The starting design is a 124-residue nanobody that sits against a mostly helical face of its target, an archaeal sulfurtransferase of the TusA family. All structures and binding outcomes here are computed, not measured.

Target: MADEELDVKGLTCPGPLVETRKKLKRMEVGATLLIRGDHAPSKKEVPETLAELGHEVISVTEDAGAWEVVVKKKV

Starting nanobody: QVQLQESGGGLVQAGGSLRLSCAASGRTSRIKLIGWFRQAPGKEREFVATVGWSVDYTVYADFVKGRFTLSRDNAKNMVYLQMNSLKPEDTAVYYCGATLIGDFEGFRDDADYWGQGTQVTVSS

Backbone model:
Amino acid sequence: MADEELDVKGLTCPGPLVETRKKLKRMEVGATLLIRGDHAPSKKEVPETLAELGHEVISVTEDAGAWEVVVKKKV
Amino acid sequence: QVQLQESGGGLVQAGGSLRLSCAASGRTSRIKLIGWFRQAPGKEREFVATVGWSVDYTVYADFVKGRFTLSRDNAKNMVYLQMNSLKPEDTAVYYCGATLIGDFEGFRDDADYWGQGTQVTVSS
């Protein structure tokens, strides 16, 4: 299980990334975050941007019209 | 994955001009906003100006009042801040900052990448 969770369903770009950045800032390096959203373009944008920022994307999955991204804070 | 390098700072008399440069390198294609901030001794870092990396979007802080002009050269991955009519209160370390998230309000408060800063000193 991830150490932290964040729900960004109902948000469109750039909302999911904005909220994810806020949450990650409060987390310790090495902790994991489960991000849940339902804006289809963000399924790709969120993990790609987090990887570019230097975090480790552990998984990207989709279930029942929603997506989940698990990321490990590396920086 | 983005590196920012400022240059062009120095000592100038009040009323003078300086041109600051920020060179961006690395994976610059994902930058959304890039701009300038400054920090005077004993004060918090404050927003100066920003431009969109690939869109026509420019914002200046109110204190600029037309004295500074921001431009970019995307072919060279350069952003410039032309500072005219400089005042002693413009004395600060000037930082280039960039964000991968297209949210000006968040960027005004913090950036994803920072340069090392360049000192601008305006003497009276």

Numbering is sequential along each chain, not by an antibody scheme. CDR3 provides most of the interface. Its Leu100 lies against target Thr49, Glu52 and Leu53, its Ile101 against target Leu17 and Arg21, and its Asp103 against target Val18. Target Arg21 also has a hydrogen bond with binder Thr99 and a salt bridge with binder Asp112. Binder Asp110 pairs with target Lys25, and binder Tyr113 meets target Glu52 and Leu53. From CDR1, Arg27 and Arg30 form salt bridges with target Glu52 and Glu48, respectively.

Every mutation is in the nanobody. Each mutant is built on and compared with the best design so far, which I'll call the reference.

The first mutant is Leu100Ile+Gly106Trp. Leu100 rests on target Thr49, Glu52 and Leu53, while Gly106 only grazes target Arg21. With this pair in place, the binder is predicted to underperform the reference. No reliable pose emerges, so the contacts can't tell us whether the shifted branch at 100 or the added ring at 106 is responsible.

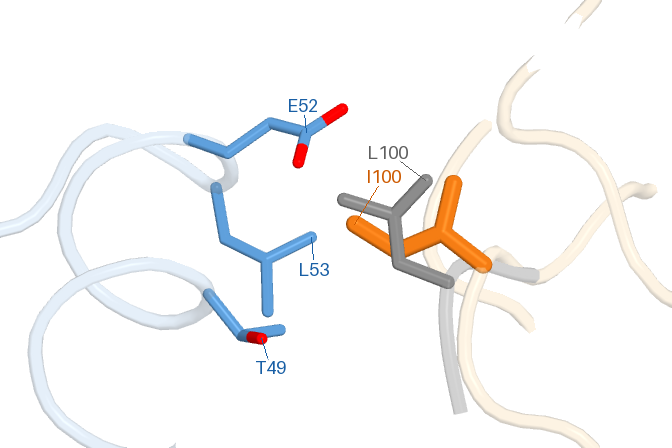
Leu100Ile beside target Thr49, Glu52 and Leu53, with the old side chain gray, the new one orange and target residues blue. Dashes in these pictures mark polar contacts in a single prediction; the text counts only contacts that most of the models share.

Gly106Trp+Asp109Glu combines the same tryptophan with a longer acid at 109, where the aspartate has no lasting target contact. In the modelled complex, this is an affinity-reducing change. The pose is again uncertain and leaves the loss unexplained, and the starting design stays the reference.

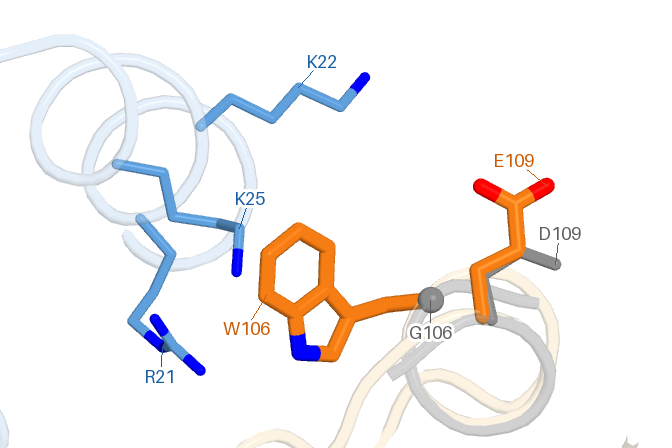
Gly106Trp+Asp109Glu near target Arg21, Lys22 and Lys25.

Leu100Phe+Gly102Ser changes the leucine on target Thr49, Glu52 and Leu53, plus a glycine that brushes target Pro14. This mutant is expected to associate far less readily than the reference. It has no dependable pose. A rigid ring may fit poorly against the helix at that spot, though the serine could also contribute.

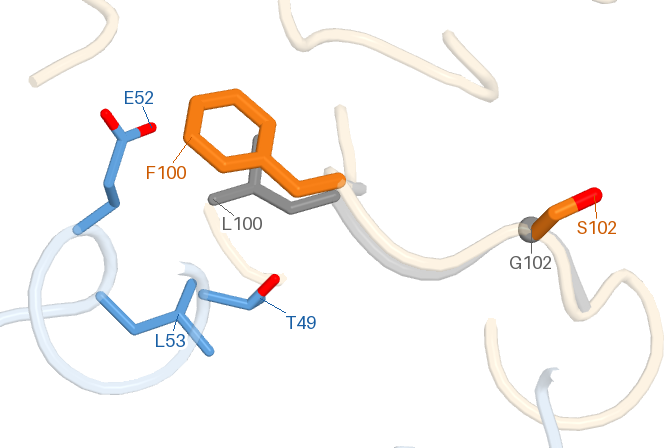
Leu100Phe+Gly102Ser, shown with target Thr49, Glu52 and Leu53.

Val55Ile+Leu100Ile+Gly102Leu+Gly106Trp alters that leucine, the glycines skimming target Pro14 and Arg21, and a CDR2 valine with no stable contact. Predicted target binding is enhanced, and this becomes the reference.

Ile100 keeps the leucine's partners, Trp106 lies against target Arg21, Leu102 lightly touches target Pro14 and Val18, and Ile55 stays out of contact. Binder Ile101 now reaches target Thr49, and binder Arg30 moves its salt bridge from target Glu48 to Glu52. Binder Arg27 loses its packing on target Glu52, and binder Asp110 its bridge to target Lys25. Since Leu100Ile+Gly106Trp alone fares worse, the difference comes from adding Val55Ile and Gly102Leu. My guess is that the leucine, replacing a flexible glycine, helps settle the loop, but the two aren't tested separately.

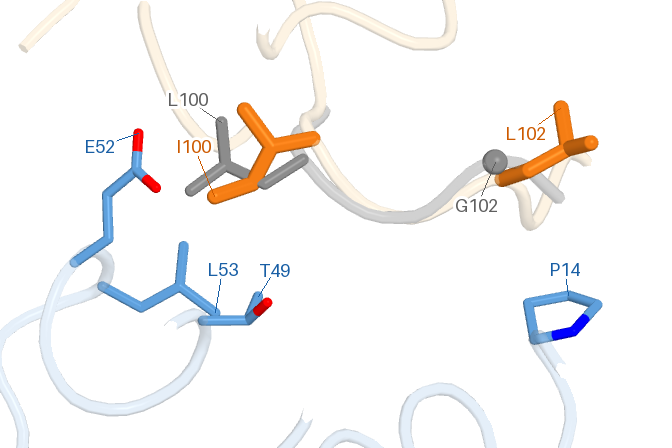
Leu100Ile+Gly102Leu beside target Pro14, Thr49, Glu52 and Leu53.

Ile101Phe+Asp103Ile replaces the isoleucine lying among target Leu17, Arg21 and Thr49 and the aspartate on target Val18. So here's the deal with this mutant: it is predicted to bind far worse. It can't be placed with confidence. Phenylalanine may be too bulky for the isoleucine's niche, and the aspartate may matter to the loop in ways its contact doesn't reveal.

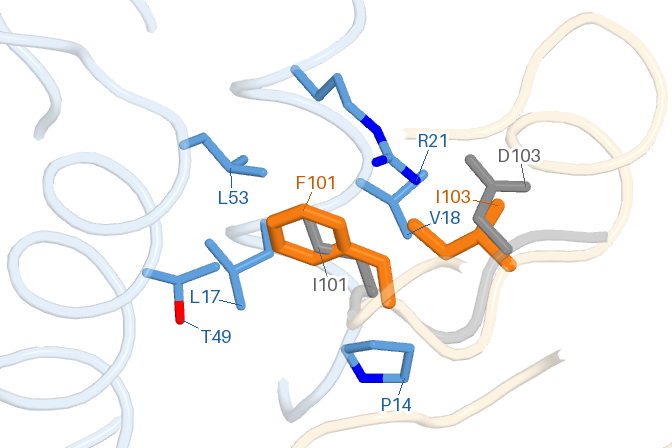
Ile101Phe+Asp103Ile laid onto the reference pose, with target Pro14, Leu17, Val18, Arg21, Thr49 and Leu53.

Next is Arg30Asn+Ile100Lys+Asp103Ile+Trp106Tyr. Arg30 hydrogen-bonds to target Thr49 and pairs with target Glu52, Ile100 covers both of those and target Leu53, and Asp103 and Trp106 touch target Val18 and Arg21, respectively. With these mutations in place, the binder is computed to fall far short of the reference. There is no trustworthy pose, but removing a salt-bridging arginine and putting a charge at a hydrophobic contact are both plausible costs.

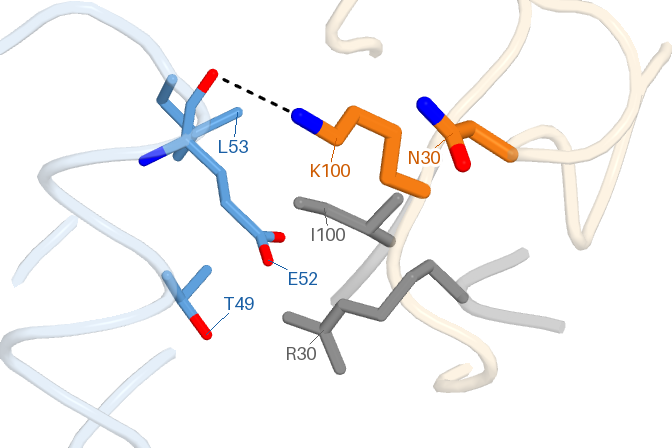
Arg30Asn+Ile100Lys near target Thr49, Glu52 and Leu53.

Trp106Phe+Asp109Glu shrinks the ring on target Arg21 and lengthens an acid with no steady partner. The calculations make this an affinity-enhancing change, and both mutations are carried forward. Phe106 still lies on target Arg21, Glu109 remains unengaged, and binder Leu102 now settles against target Pro14. Aromatic faces generally suit arginine's flat, charged group, and the smaller ring seems sufficient here. A subtle loop adjustment may explain the gain, but neither mutation can be credited alone.

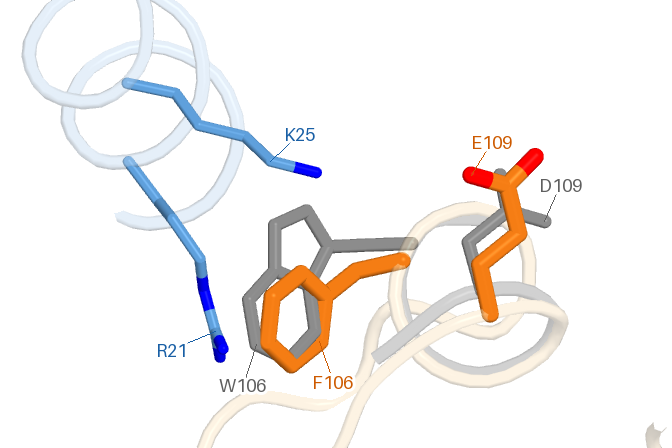
Trp106Phe+Asp109Glu with target Arg21 and Lys25.

Ile101Val+Tyr113Trp trims the side chain on target Leu17, Arg21 and Thr49 and enlarges a tyrosine that, in this reference, just skims target Glu52. The mutant is predicted to associate much less readily, and its pose is unresolved. Losing even one carbon at 101 might leave a gap in the packing, although the larger ring at 113 could be disruptive too.

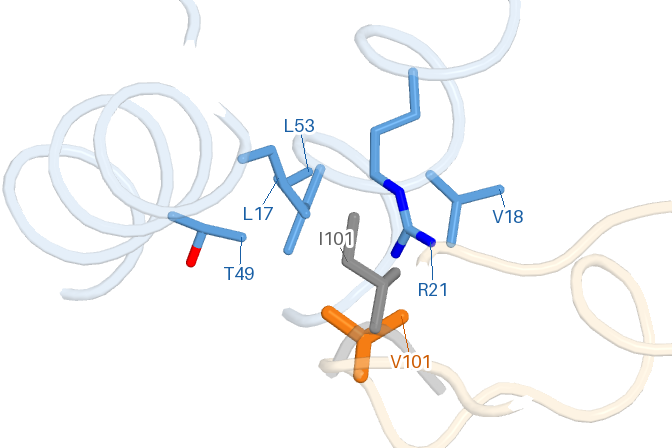
Ile101Val among target Leu17, Val18, Arg21, Thr49 and Leu53.

Arg30Ser+Ile101Ser+Phe106Gly+Arg108Gly shortens four side chains. Arg30 engages target Thr49 and Glu52, Ile101 sits in its usual niche, Phe106 covers target Arg21, and Arg108 has no regular partner. Modelled binding is sharply diminished, with no convincing pose. Stripping away polar contacts and packing together probably leaves too little interface, and the new glycines may loosen CDR3.

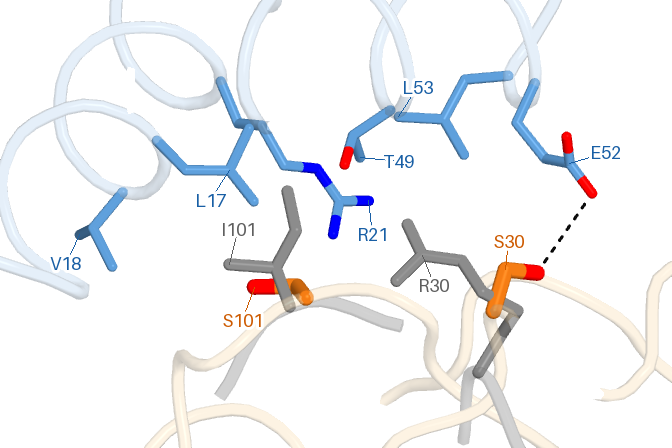
Arg30Ser+Ile101Ser with target Leu17, Val18, Arg21, Thr49, Glu52 and Leu53.

Arg30Lys+Asp103Leu keeps a positive charge beside target Thr49 and Glu52 and makes the residue on target Val18 hydrophobic. The upshot is that it is expected to bind far worse. Without a reliable pose I can only suggest causes: lysine can't reproduce arginine's spread of hydrogen-bond donors, and position 103 may need a small polar residue despite its greasy neighbor.

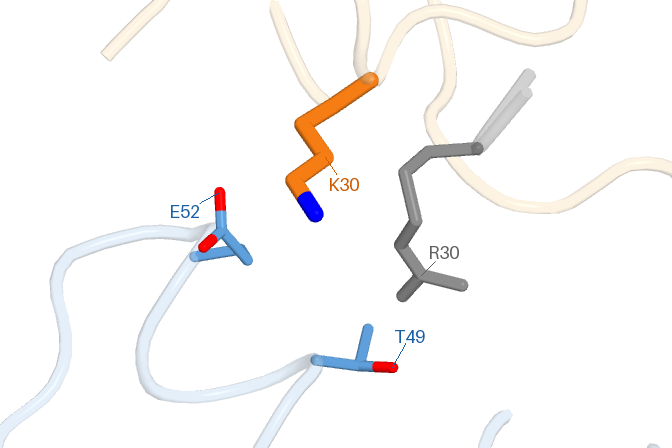
Arg30Lys beside target Thr49 and Glu52.

Ile101Val+Asp103Phe takes bulk from the contact with target Leu17, Arg21 and Thr49 and adds it at target Val18. With both in place, the binder is predicted to trail the reference badly, and no clear pose forms. Each position has now been changed in several poor mutants, which suggests both are sensitive, though neither has been changed alone.

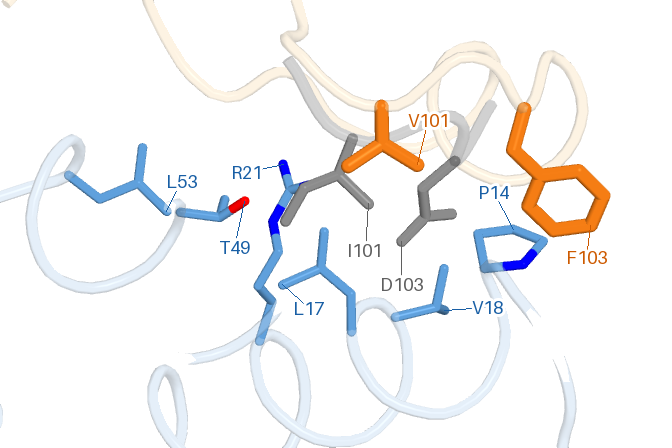
Ile101Val+Asp103Phe with target Pro14, Leu17, Val18, Arg21, Thr49 and Leu53.

Thr99Trp+Phe106Tyr changes two neighbors of target Arg21, the threonine that hydrogen-bonds to it and the ring that rests on it. In the modelled complex, this is a strongly affinity-reducing change. Tyr106 keeps the ring contact, but Trp99 hardly reaches the arginine, and binder Leu102 comes off target Pro14. The hydrogen bond is gone too, though that needn't be the cause. A bulky residue at the base of CDR3 may displace the loop, and the tyrosine's hydroxyl can't be cleared of blame.

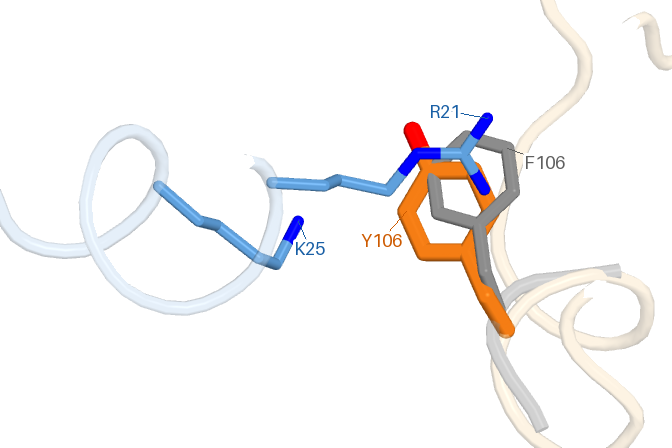
Phe106Tyr near target Arg21 and Lys25.

Phe106Asp+Asp112Gln replaces the ring on target Arg21 with an acid and neutralizes the aspartate that pairs with that arginine and touches target Leu53. This mutant is computed to associate far less readily than the reference. Its placement is uncertain, but an acid at 106 apparently can't make up for losing both the ring and the existing salt bridge.

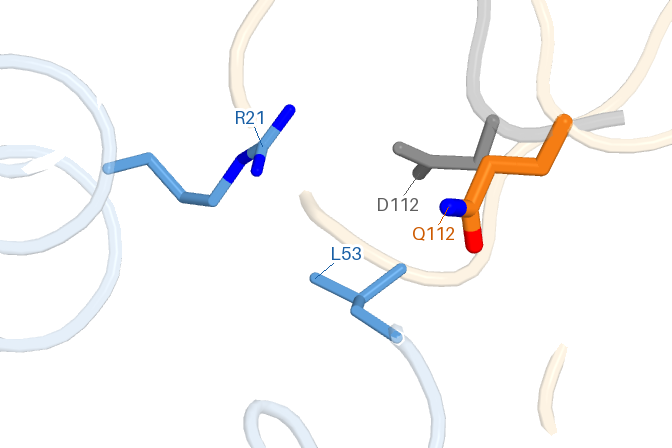
Asp112Gln beside target Arg21 and Leu53.

Arg27Tyr+Ile101Gln+Phe106Tyr+Asp112Tyr changes an arginine paired with target Glu52, along with the isoleucine, ring and acid surrounding target Arg21. Predicted binding is greatly diminished, and there is no firm pose to inspect. Likely contributors are the loss of charge pairing and a polar amide next to target Leu17.

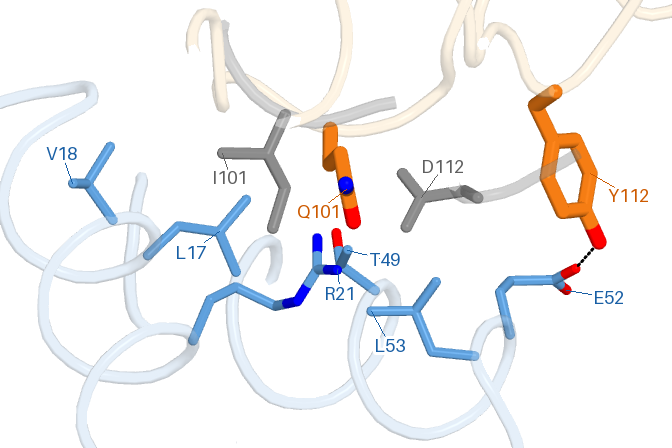
Ile101Gln+Asp112Tyr with target Leu17, Val18, Arg21, Thr49, Glu52 and Leu53.

Thr99Gly+Phe106Trp removes the side chain of the threonine hydrogen-bonded to target Arg21 and enlarges the ring lying on that arginine. Here's the deal with this one: it is predicted to bind better, and it becomes the reference. Gly99 makes no lasting contact, while Trp106 spans target Arg21 and Lys25. The hydrogen bond is evidently dispensable in this setting. Glycine may give the loop room to lay the broader indole across both basic side chains, although the two effects aren't separated.

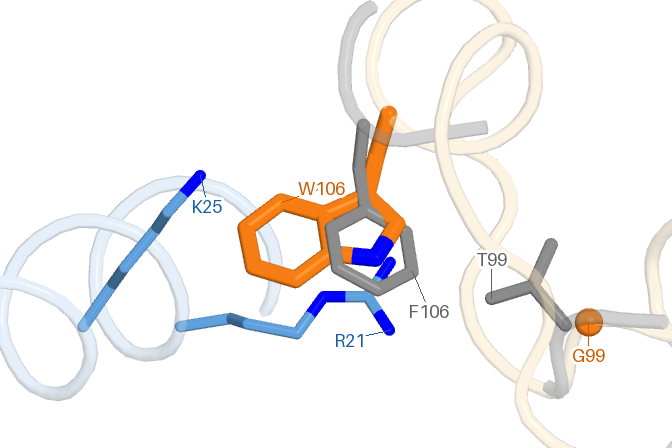
Thr99Gly+Phe106Trp with target Arg21 and Lys25.

Ile100Phe+Ile101Pro+Glu109Pro+Tyr113Gln alters both central isoleucines, which together cover target Leu17, Arg21, Thr49, Glu52 and Leu53. It also replaces a glutamate now grazing target Lys25 and a tyrosine hydrogen-bonded to target Glu52. With these in place, the binder is predicted to underperform the reference by a wide margin, with no credible pose. The prolines may distort CDR3 just as its main packing side chains are changed.

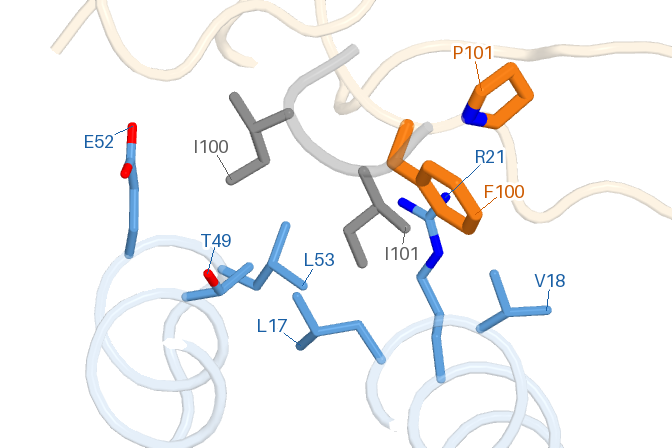
Ile100Phe+Ile101Pro laid onto the reference pose, with target Leu17, Val18, Arg21, Thr49, Glu52 and Leu53.

The best design overall is the starting nanobody with Val55Ile+Thr99Gly+Leu100Ile+Gly102Leu+Gly106Trp+Asp109Glu. It is predicted to bind far better than the start, and its interface is modelled with confidence.

Final nanobody: QVQLQESGGGLVQAGGSLRLSCAASGRTSRIKLIGWFRQAPGKEREFVATVGWSIDYTVYADFVKGRFTLSRDNAKNMVYLQMNSLKPEDTAVYYCGAGIILDFEWFREDADYWGQGTQVTVSS

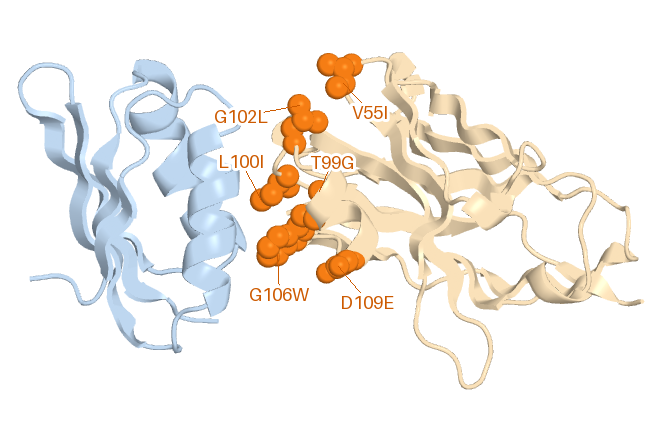
The whole final complex, with the target pale blue, the binder pale orange and side chains that differ from the start as orange spheres.

For this target, the predictions favor an aliphatic core in CDR3: Ile100 on target Thr49, Glu52 and Leu53, Ile101 on target Leu17, Arg21 and Thr49, and Leu102 on target Pro14. Target Arg21 is best served by an acid at binder 112 and an aromatic ring at binder 106, either phenylalanine or, in the best design, tryptophan alongside Gly99. Target Glu52 suits polar partners, here a salt bridge from binder Arg30 and a hydrogen bond from binder Tyr113. Binder Asp103 is worth keeping beside target Val18.

The predictions disfavor binders that replace Ile101, Arg30 or Asp112, put phenylalanine or lysine at 100, make 103 hydrophobic, or put tryptophan at 99. All of this comes from combined mutations, so treat single positions with some caution. Leu100Ile, Gly106Trp and Asp109Glu each appear first in a mutant predicted to bind worse, yet all belong to the best design.